Fitting a Minibinder to a TetR-Type Regulator

How does a small helical protein grip a surface that is part oil and part charge? This site, on a TetR-type regulatory protein from Actinomycetota, sets phenylalanine, methionine and isoleucine among acidic and hydroxyl-bearing side chains. Covering the oily groups is favorable, but any polar group that loses its water needs a new partner.

The target sequence: MTTTTRKTADERRAAVLDAATKEFAAKGLHGASTEDIARMAGISQPYLFRLFGTKKELYLAASRRAIDHLYEVFEDASAGKAGADALHAMGDAYETVMSDRDRLMLMLKCWASCDDPDICEVVRGAWRNLVDLAERRSGESPEVVSTFFSKGALLTILMGMEAFTRPEPWSNRLIEGCQAGLTE

The starting binder, 90 residues long: SVRRIIARALIALLKAGEASEKGDDEKFRKYAKKLAKQVKKLRAEANKKGNSPKGRRIRFIIVILHIVVNNDPTVETVEEAREIILDLMQ

The predicted pose of the binder on its target:
């Protein structure tokens, strides 16, 4: 007796979101091609729309998945830690997660698209959850937590402009400042 | 020594880049795992050095290694990274 092997619904959804992330990272919401996303995912374009609704709904789903992943990474890295150690662990994990250029570019484009109210609510929710987690795990003052996010945001921008792999003296100085201990 | 760890990391990265170019996923995963082991050692060395210039340079190097391995590495991008890393070690 043989059973036909096929992807689970979760595996199919993940494959589509992988393809969507790559396309949206490169092209943004409006420049992206749902035909190309469907092709990369190995499905038809009509089936893609049946799974996700609109192109914008697909964009929001890809963005939420990236945001949820970052939250999970922060949560795991800071587990069992407190104070500056918790923030340090989150920062190390952040650098690793955001080294994936598709994820990095999707997140930066998301932050820049808050003139769309649906995208803005996703971004606001993400920041609310990350700030709450950092405060709970670290127990640090608002000043320290604000500094942690300030350095993280600057690092994200520097990674977006390829500062680590296209170094210049000015960008090297900023990177060193961001890596000089996020709680100092 | 930190120099030996970096040398091993660069070897693993080069082999990962060669595998990536050939589409050899099994070899890529093998050498990405070897690189991750060296990165763990580099992070331990950076922690020992704290917020010193050497510690910051090691952390800079760790980020470069991650960027290259995670973005479809090629022999060319690996060699470009090696030049930057060697400059940082001076």
């Amino acid at each position: 007796m043989t059973t036909t092997t096929r992807k689970t619904a979760d595996e199919r959804r993940a494959a589509v979101l992988d393809a969507a992330t790559k396309e949206f990272a490169a092209k943004g919401l409006h420049g992206a091609s749902t035909e190309d996303i469907a092709r990369m995912a190995g499905i038809s374009q009509p089936y893609l729309f049946r799974l996700f609704g609109t192109k914008k709904e697909l964009y929001l789903a890809a963005s939420r998945r990236a945001i949820d992943h970052l939250y999970e990474v922060f949560e795991d890295a800071s587990a069992g830690k407190a104070g500056a150690d918790a923030l340090h662990a989150m920062g190390d994990a952040y650098e690793t997660v955001m080294s994936d250029r598709d994820r990095l570019m999707l997140m930066l484009k998301c932050w820049a698209s808050c003139d769309d109210p649906d995208i803005c609510e996703v971004v606001r929710g993400a920041w609310r959850n990350l700030v709450d987690l950092a405060e709970r795990r670290s127990g640090e003052s608002p000043e320290v937590v604000s500094t942690f996010f300030s350095k993280g945001a600057l690092l994200t921008i520097l990674m977006g402009m390829e500062a680590f792999t296209r170094p210049e003296p000015w960008s090297n100085r900023l990177i060193e400042g961001c890596q000089a201990g996020l709680t100092e | 020594s930190v120099r030996r760890i970096i040398a091993r990391a660069l070897i693993a990265l080069l082999k990962a880049g060669e595998a990536s170019e050939k589409g050899d996923d099994e070899k890529f995963r093998k050498y990405a795992k070897k690189l991750a082991k060296q990165v763990k050692k580099l992070r331990a060395e950076a922690n020992k050095k704290g917020n010193s210039p050497k510690g910051r340079r090691i952390r800079f190097i760790i980020v470069i290694l991650h960027i290259v391995v995670n973005n479809d590495p090629t022999v060319e991008t690996v060699e470009e990274a090696r030049e930057i890393i060697l400059d940082l070690m001076q």

Every structure and binding effect here is computed, and nothing has been measured. A script picks the mutations and applies them to the running best, initially the starting binder. Mutations always belong to the binder, and target residues are marked as such.

The first design is R43Y+R59Q. On helix 2, R43 forms a salt bridge with target D92, while R59 on helix 3 grazes target D92 and Q179. Up, down, or flat: binding after these mutations?

Prediction: Down, sharply. The binder no longer has a reliable modelled position on the target. Removing positive charge near an acidic surface is a plausible cause, though neither mutation is tested alone.

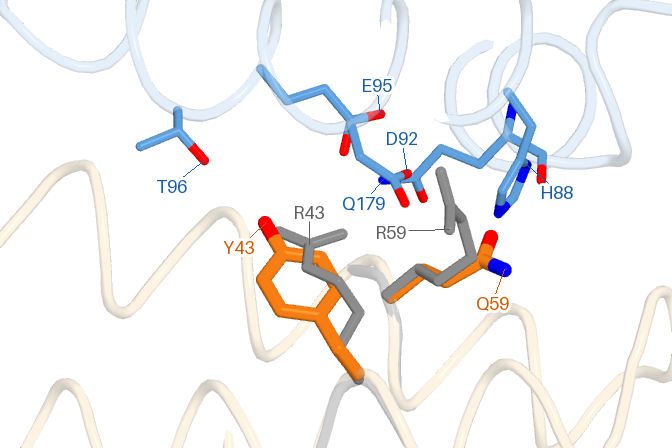
R43Y+R59Q laid onto the earlier pose, with old side chains gray, new ones orange, and target residues including D92, E95 and Q179 blue. In every panel, a dashed line is a polar contact in that particular model; a bond that most other predictions lack is treated as absent in the text.

V63A+I67L changes helix 3, where V63 rests against target E95 and F164, and I67 nestles among target S99, M159, F164 and T165. Is the pair harmful or helpful?

Prediction: Very harmful, apparently. No convincing bound arrangement emerges. Alanine is smaller than valine and leucine branches differently from isoleucine, so either could spoil the fit around target F164.

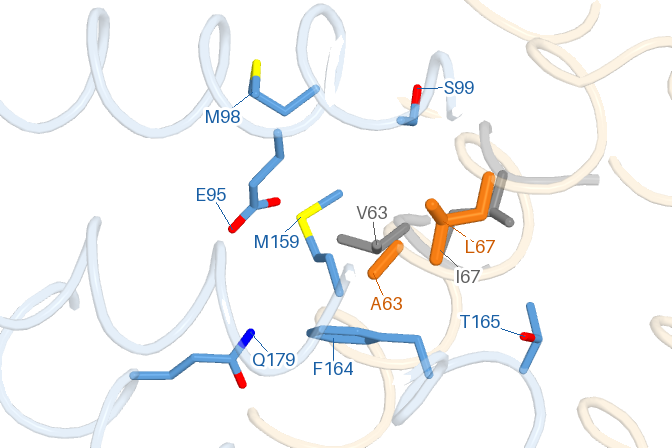
V63A+I67L near target E95, S99, M159, F164 and T165.

In I64Y+H66T, also on helix 3, the outgoing I64 touches target F164 and H66 leans on target T96. Does this design send binding up, send it down, or leave it flat?

Prediction: Flat. Y64 meets target T165 and T66 meets target S99. Elsewhere, binder R43 gains a salt bridge to target E95, while binder F60 and I84 lose touch with target N172 and T165, respectively. Gains and losses may cancel, and the starting binder stays the running best.

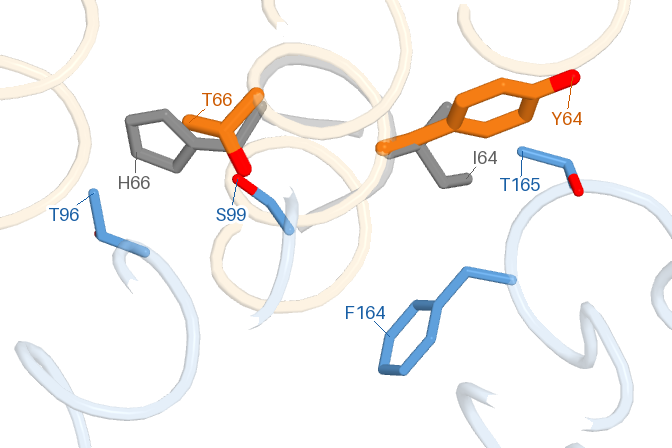
I64Y+H66T with target T96, S99, F164 and T165.

R56E+I67M alters R56, which lies along target E176 and A180 from helix 3, and I67 beside target M159 and F164. Is it positive, negative, or null for affinity?

Prediction: Strongly negative, most likely. The binder cannot be placed with confidence. A glutamate facing target E176 could be repelled, although the methionine may also contribute.

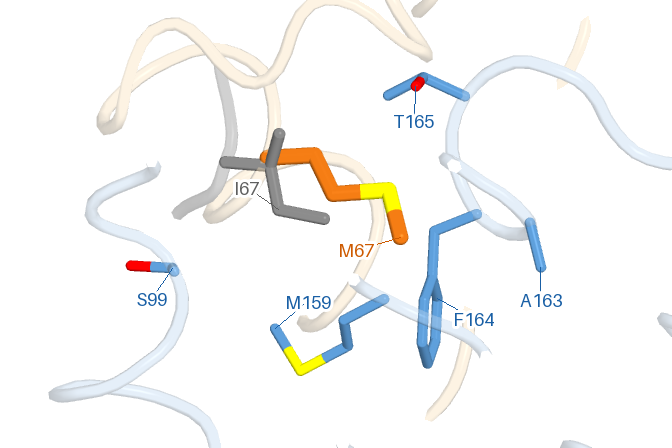
I67M laid onto the earlier pose, among target S99, M159, F164 and T165.

N47R+V63I changes a helix 2 residue with no steady target contact and enlarges the valine against target E95 and F164. Up, down, or flat for binding?

Prediction: Up. I63 keeps the same partners, R47 brushes target D92, and binder R43 adds a salt bridge to target E95. Fuller packing or extra positive charge could be responsible. Both mutations enter the running best.

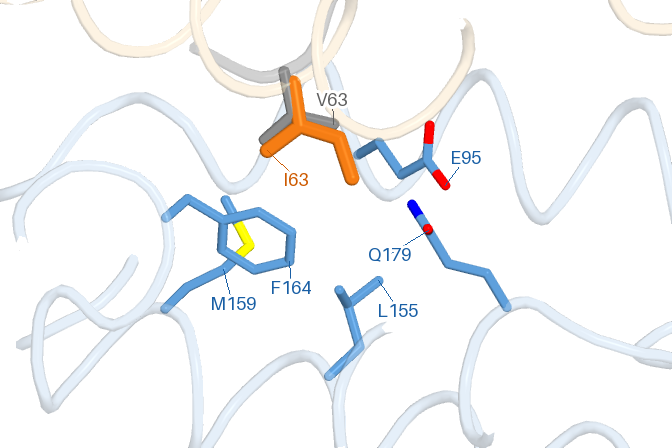
V63I with target E95, L155, M159 and F164.

I67P+N70K replaces the isoleucine beside target M159 and F164, along with N70, a helix 3 residue hydrogen-bonded to target S99. Harmful or helpful?

Prediction: Apparently harmful, and badly so. The modelled complex becomes unreliable. Proline can disrupt a helix, and lysine may not reproduce asparagine's hydrogen bond, but their effects cannot be separated here.

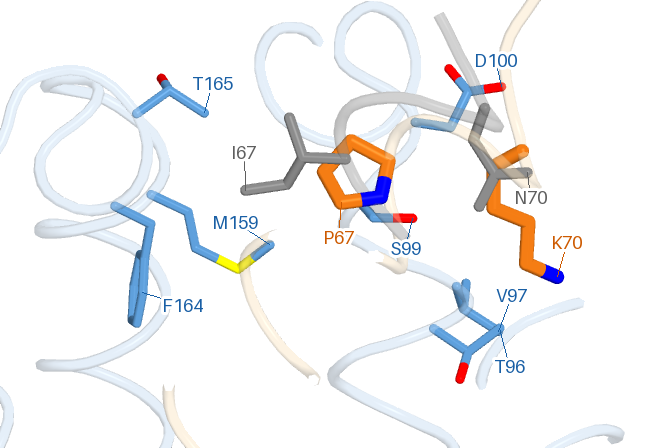
I67P+N70K laid onto the earlier pose, near target S99, D100, M159 and F164.

I67S puts a small polar side chain where isoleucine contacts target S99, M159, F164 and T165. How does it affect binding: up, down, or flat?

Prediction: Flat. S67 only skims target S99, M159 and T165, while binder R43 gains a hydrogen bond to target T96. The isoleucine's packing seems dispensable, or the new bond compensates. The running best keeps I67.

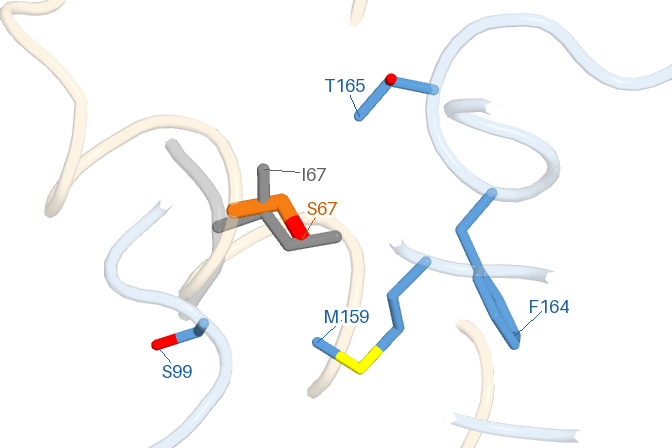
I67S beside target S99, M159, F164 and T165.

R43P removes an arginine that now forms salt bridges with target D92 and E95 and a hydrogen bond to the D92 backbone. Would you rate it positive, negative, or null for affinity?

Prediction: Negative, most likely. P43 hardly reaches target D92. The lost polar contacts probably matter, and proline may also strain helix 2.

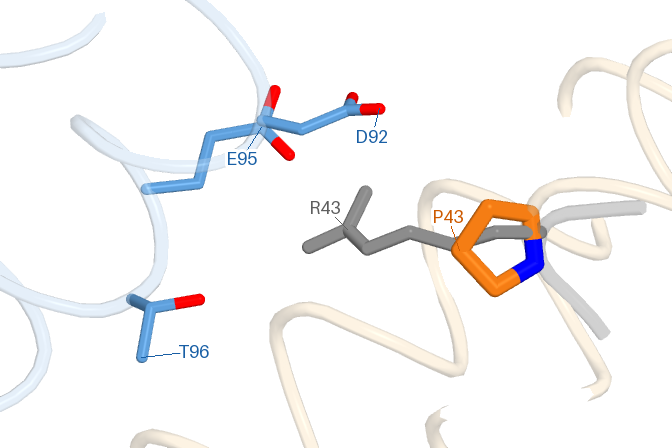
R43P opposite target D92, E95 and T96.

R43K+R47Y swaps that same arginine, paired with target D92 and E95, and its helix neighbor R47, which lightly touches target D92. Up, down, or flat: binding afterward?

Prediction: Down. K43 makes only glancing contact with target T96, and Y47 settles against target H88. Lysine keeps the charge but not the salt bridges, suggesting that arginine's reach and shape matter. Losing the charge at binder position 47 may hurt too.

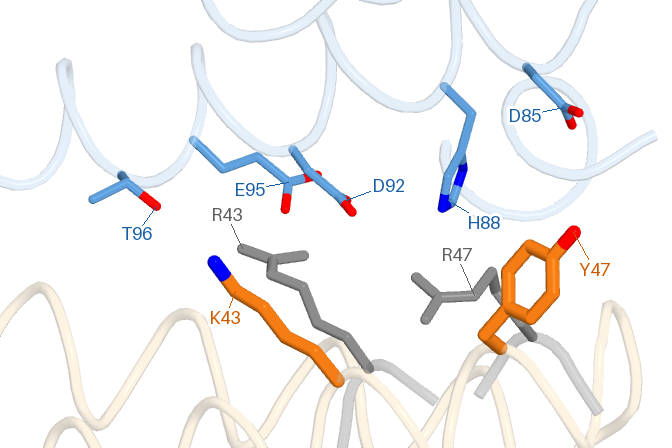
R43K+R47Y near target H88, D92, E95 and T96.

F60Y adds a hydroxyl to a helix 3 ring that sits against target F164 and I175. Is it harmful or helpful?

Prediction: Helpful, apparently. Y60 preserves the packing and hydrogen-bonds to target N172. Binder R43 gains a hydrogen bond to target T96, while binder R56 and R59 engage target Q179, through packing and a backbone hydrogen bond respectively. Tyrosine seems suited to this border between oily and polar surface, and it joins the running best.

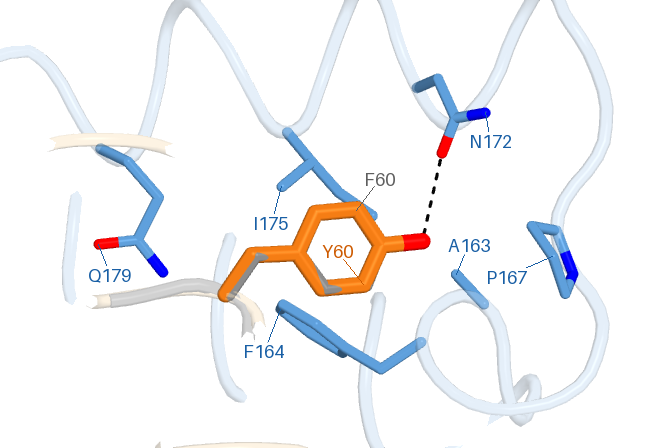
F60Y with target F164, N172, I175 and Q179.

R59N+I84Y changes the arginine bonded to the backbone of target Q179 and a helix 4 isoleucine resting on target T165 and P167. Positive, negative, or null for affinity?

Prediction: Most likely negative, by a wide margin. N59 merely grazes target Q179 and T183, and Y84 retains target P167 but loses T165. Asparagine may be too short for the bond, or tyrosine too bulky for its spot.

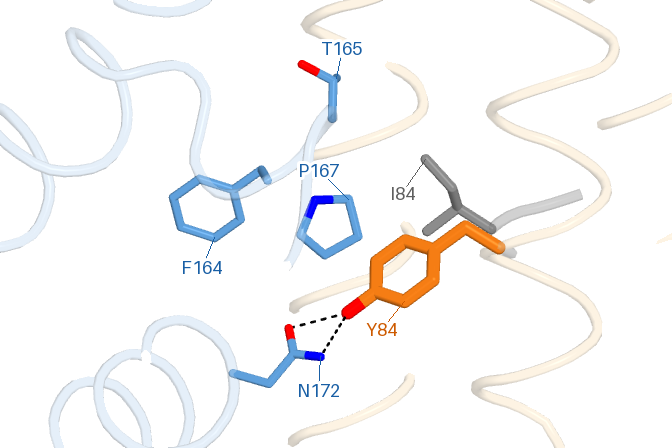
I84Y near target F164, T165, P167 and N172.

N51S shortens a loop residue that touches target A180 and hydrogen-bonds to the target backbone at A180 and G181. Is binding up, down, or flat?

Prediction: Flat. S51 keeps just a faint contact with target A180. Water may readily replace the lost bonds. The mutation is not carried forward.

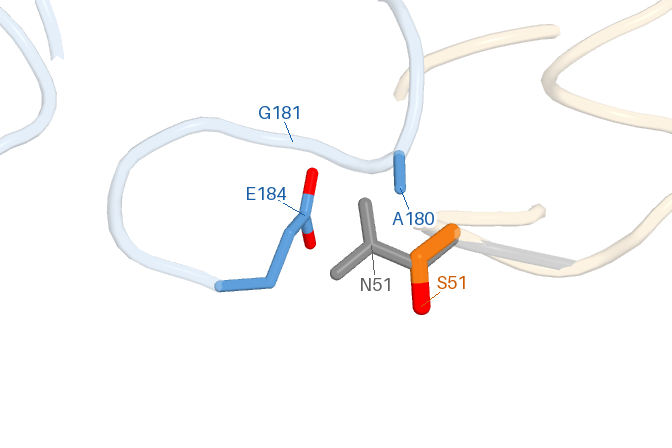
N51S beside target A180, G181 and E184.

N71H changes another loop asparagine, which touches target R101 and hydrogen-bonds to the target backbone at S99 and R101. Is this mutation harmful or helpful?

Prediction: Very harmful, apparently. H71 still touches target R101, but the hydrogen bonds vanish, as does the one from binder R59 to target Q179. Histidine's ring probably cannot match the bonding geometry of asparagine's amide.

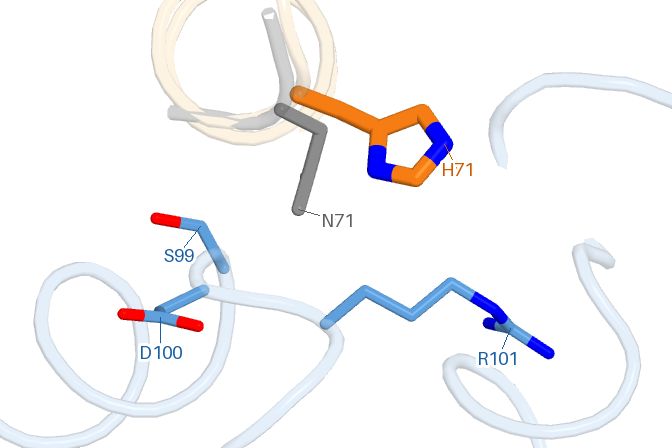
N71H with target S99, D100 and R101.

G17A adds a methyl group in helix 1, where the glycine has no lasting contact with the target. Does binding go up, go down, or stay flat?

Prediction: Flat. A17 makes no steady contact either. Alanine generally suits helices better than glycine, but no benefit shows here, and the running best keeps G17.

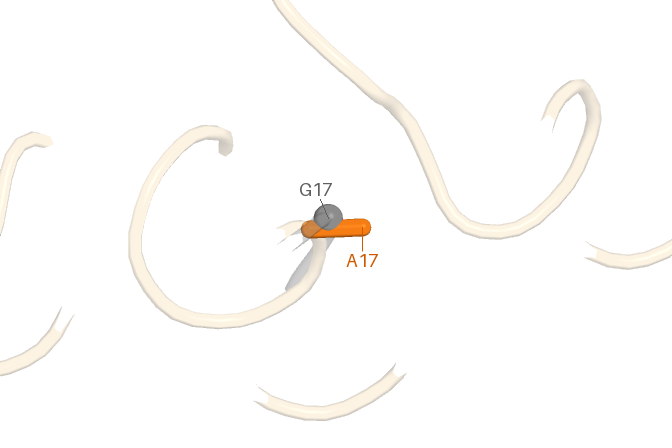
G17A, with no target residue close enough to draw.

Y60E puts an acid in place of the ring that contacts target F164 and I175 and bonds to target N172. Is it positive, negative, or null for affinity?

Prediction: Negative, most likely. E60 still reaches target F164 and I175, but the hydrogen bond is gone. A charged group is presumably a poorer neighbor for these oily side chains.

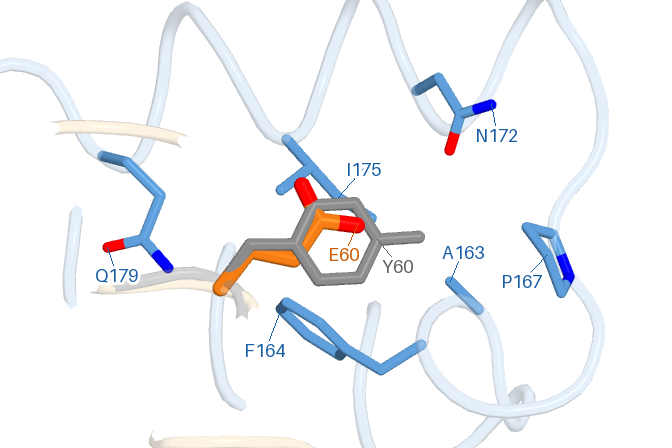
Y60E near target F164, N172 and I175.

I64Y+I67P replaces two helix 3 isoleucines that touch target F164, with I67 also meeting target S99, M159 and T165. Up, down, or flat: binding after this pair?

Prediction: Down, steeply. No trustworthy binding geometry remains. Since I64Y and I67S are each tolerated in other designs, suspicion falls on proline distorting the helix.

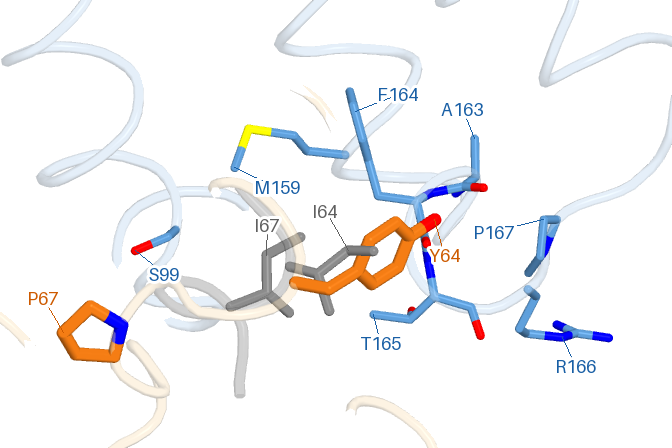
I64Y+I67P laid onto the earlier pose, beside target S99, M159, F164 and T165.

H66L+E80K replaces the histidine against target T96 and reverses the charge of a helix 4 residue with no steady target contact. Harmful or helpful?

Prediction: Helpful, apparently. L66 rests on target T96 and K80 finds no steady partner, so the contacts do not explain the gain. Leucine may fit threonine's methyl group better, or the charge reversal may suit an acidic site. Both mutations are kept.

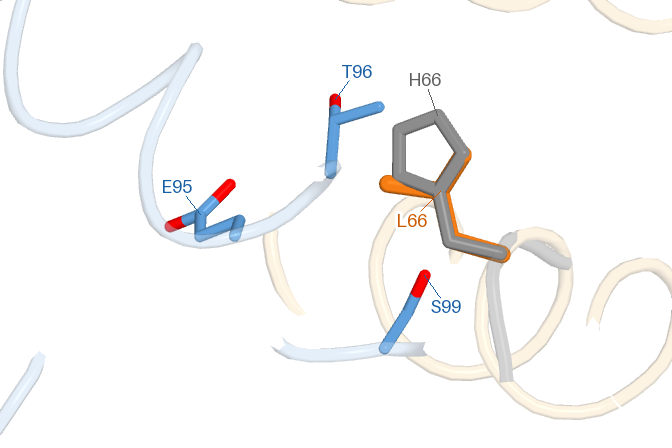
H66L with target E95, T96 and S99.

That design is the overall best, carrying N47R+F60Y+V63I+H66L+E80K. It is predicted to bind far better than the start, with a confidently modelled interface.

Its sequence: SVRRIIARALIALLKAGEASEKGDDEKFRKYAKKLAKQVKKLRAEARKKGNSPKGRRIRYIIIILLIVVNNDPTVETVEKAREIILDLMQ

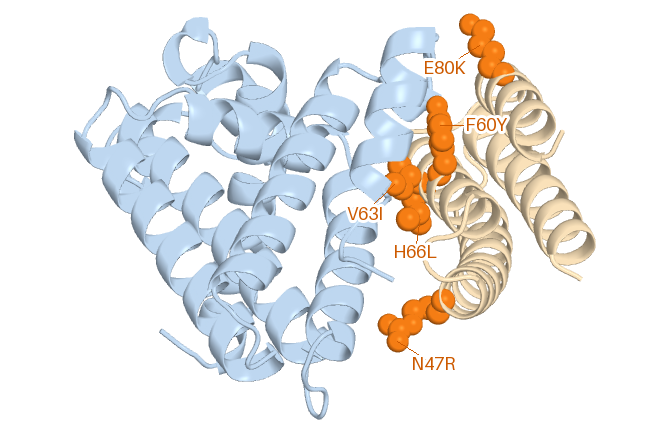
The whole final complex, with the target pale blue, the binder pale orange, and side chains that differ from the start as orange spheres.

What does this target want? The predictions favor an unbroken binder helix 3 laid across target F164, with tyrosine at 60 to combine packing with a bond to target N172. They favor isoleucine at 63 and leucine at 66, though each arrives with a second mutation. Binder positions 64 and 67 carry isoleucines but accept some substitutions, and loop position 51 tolerates serine.

Around that core, the predictions favor arginine at binder position 43 for target D92 and E95, and asparagine at 71 for the target backbone at S99 and R101. Binder R56, R59, N70 and I84 also look worth keeping, on the evidence of paired mutations only. The changes to avoid are proline in the contacting helices, acidic side chains facing the target's E176 or its oily patch, and swaps that keep a charge or polarity but give up the bonds at binder positions 43 and 71.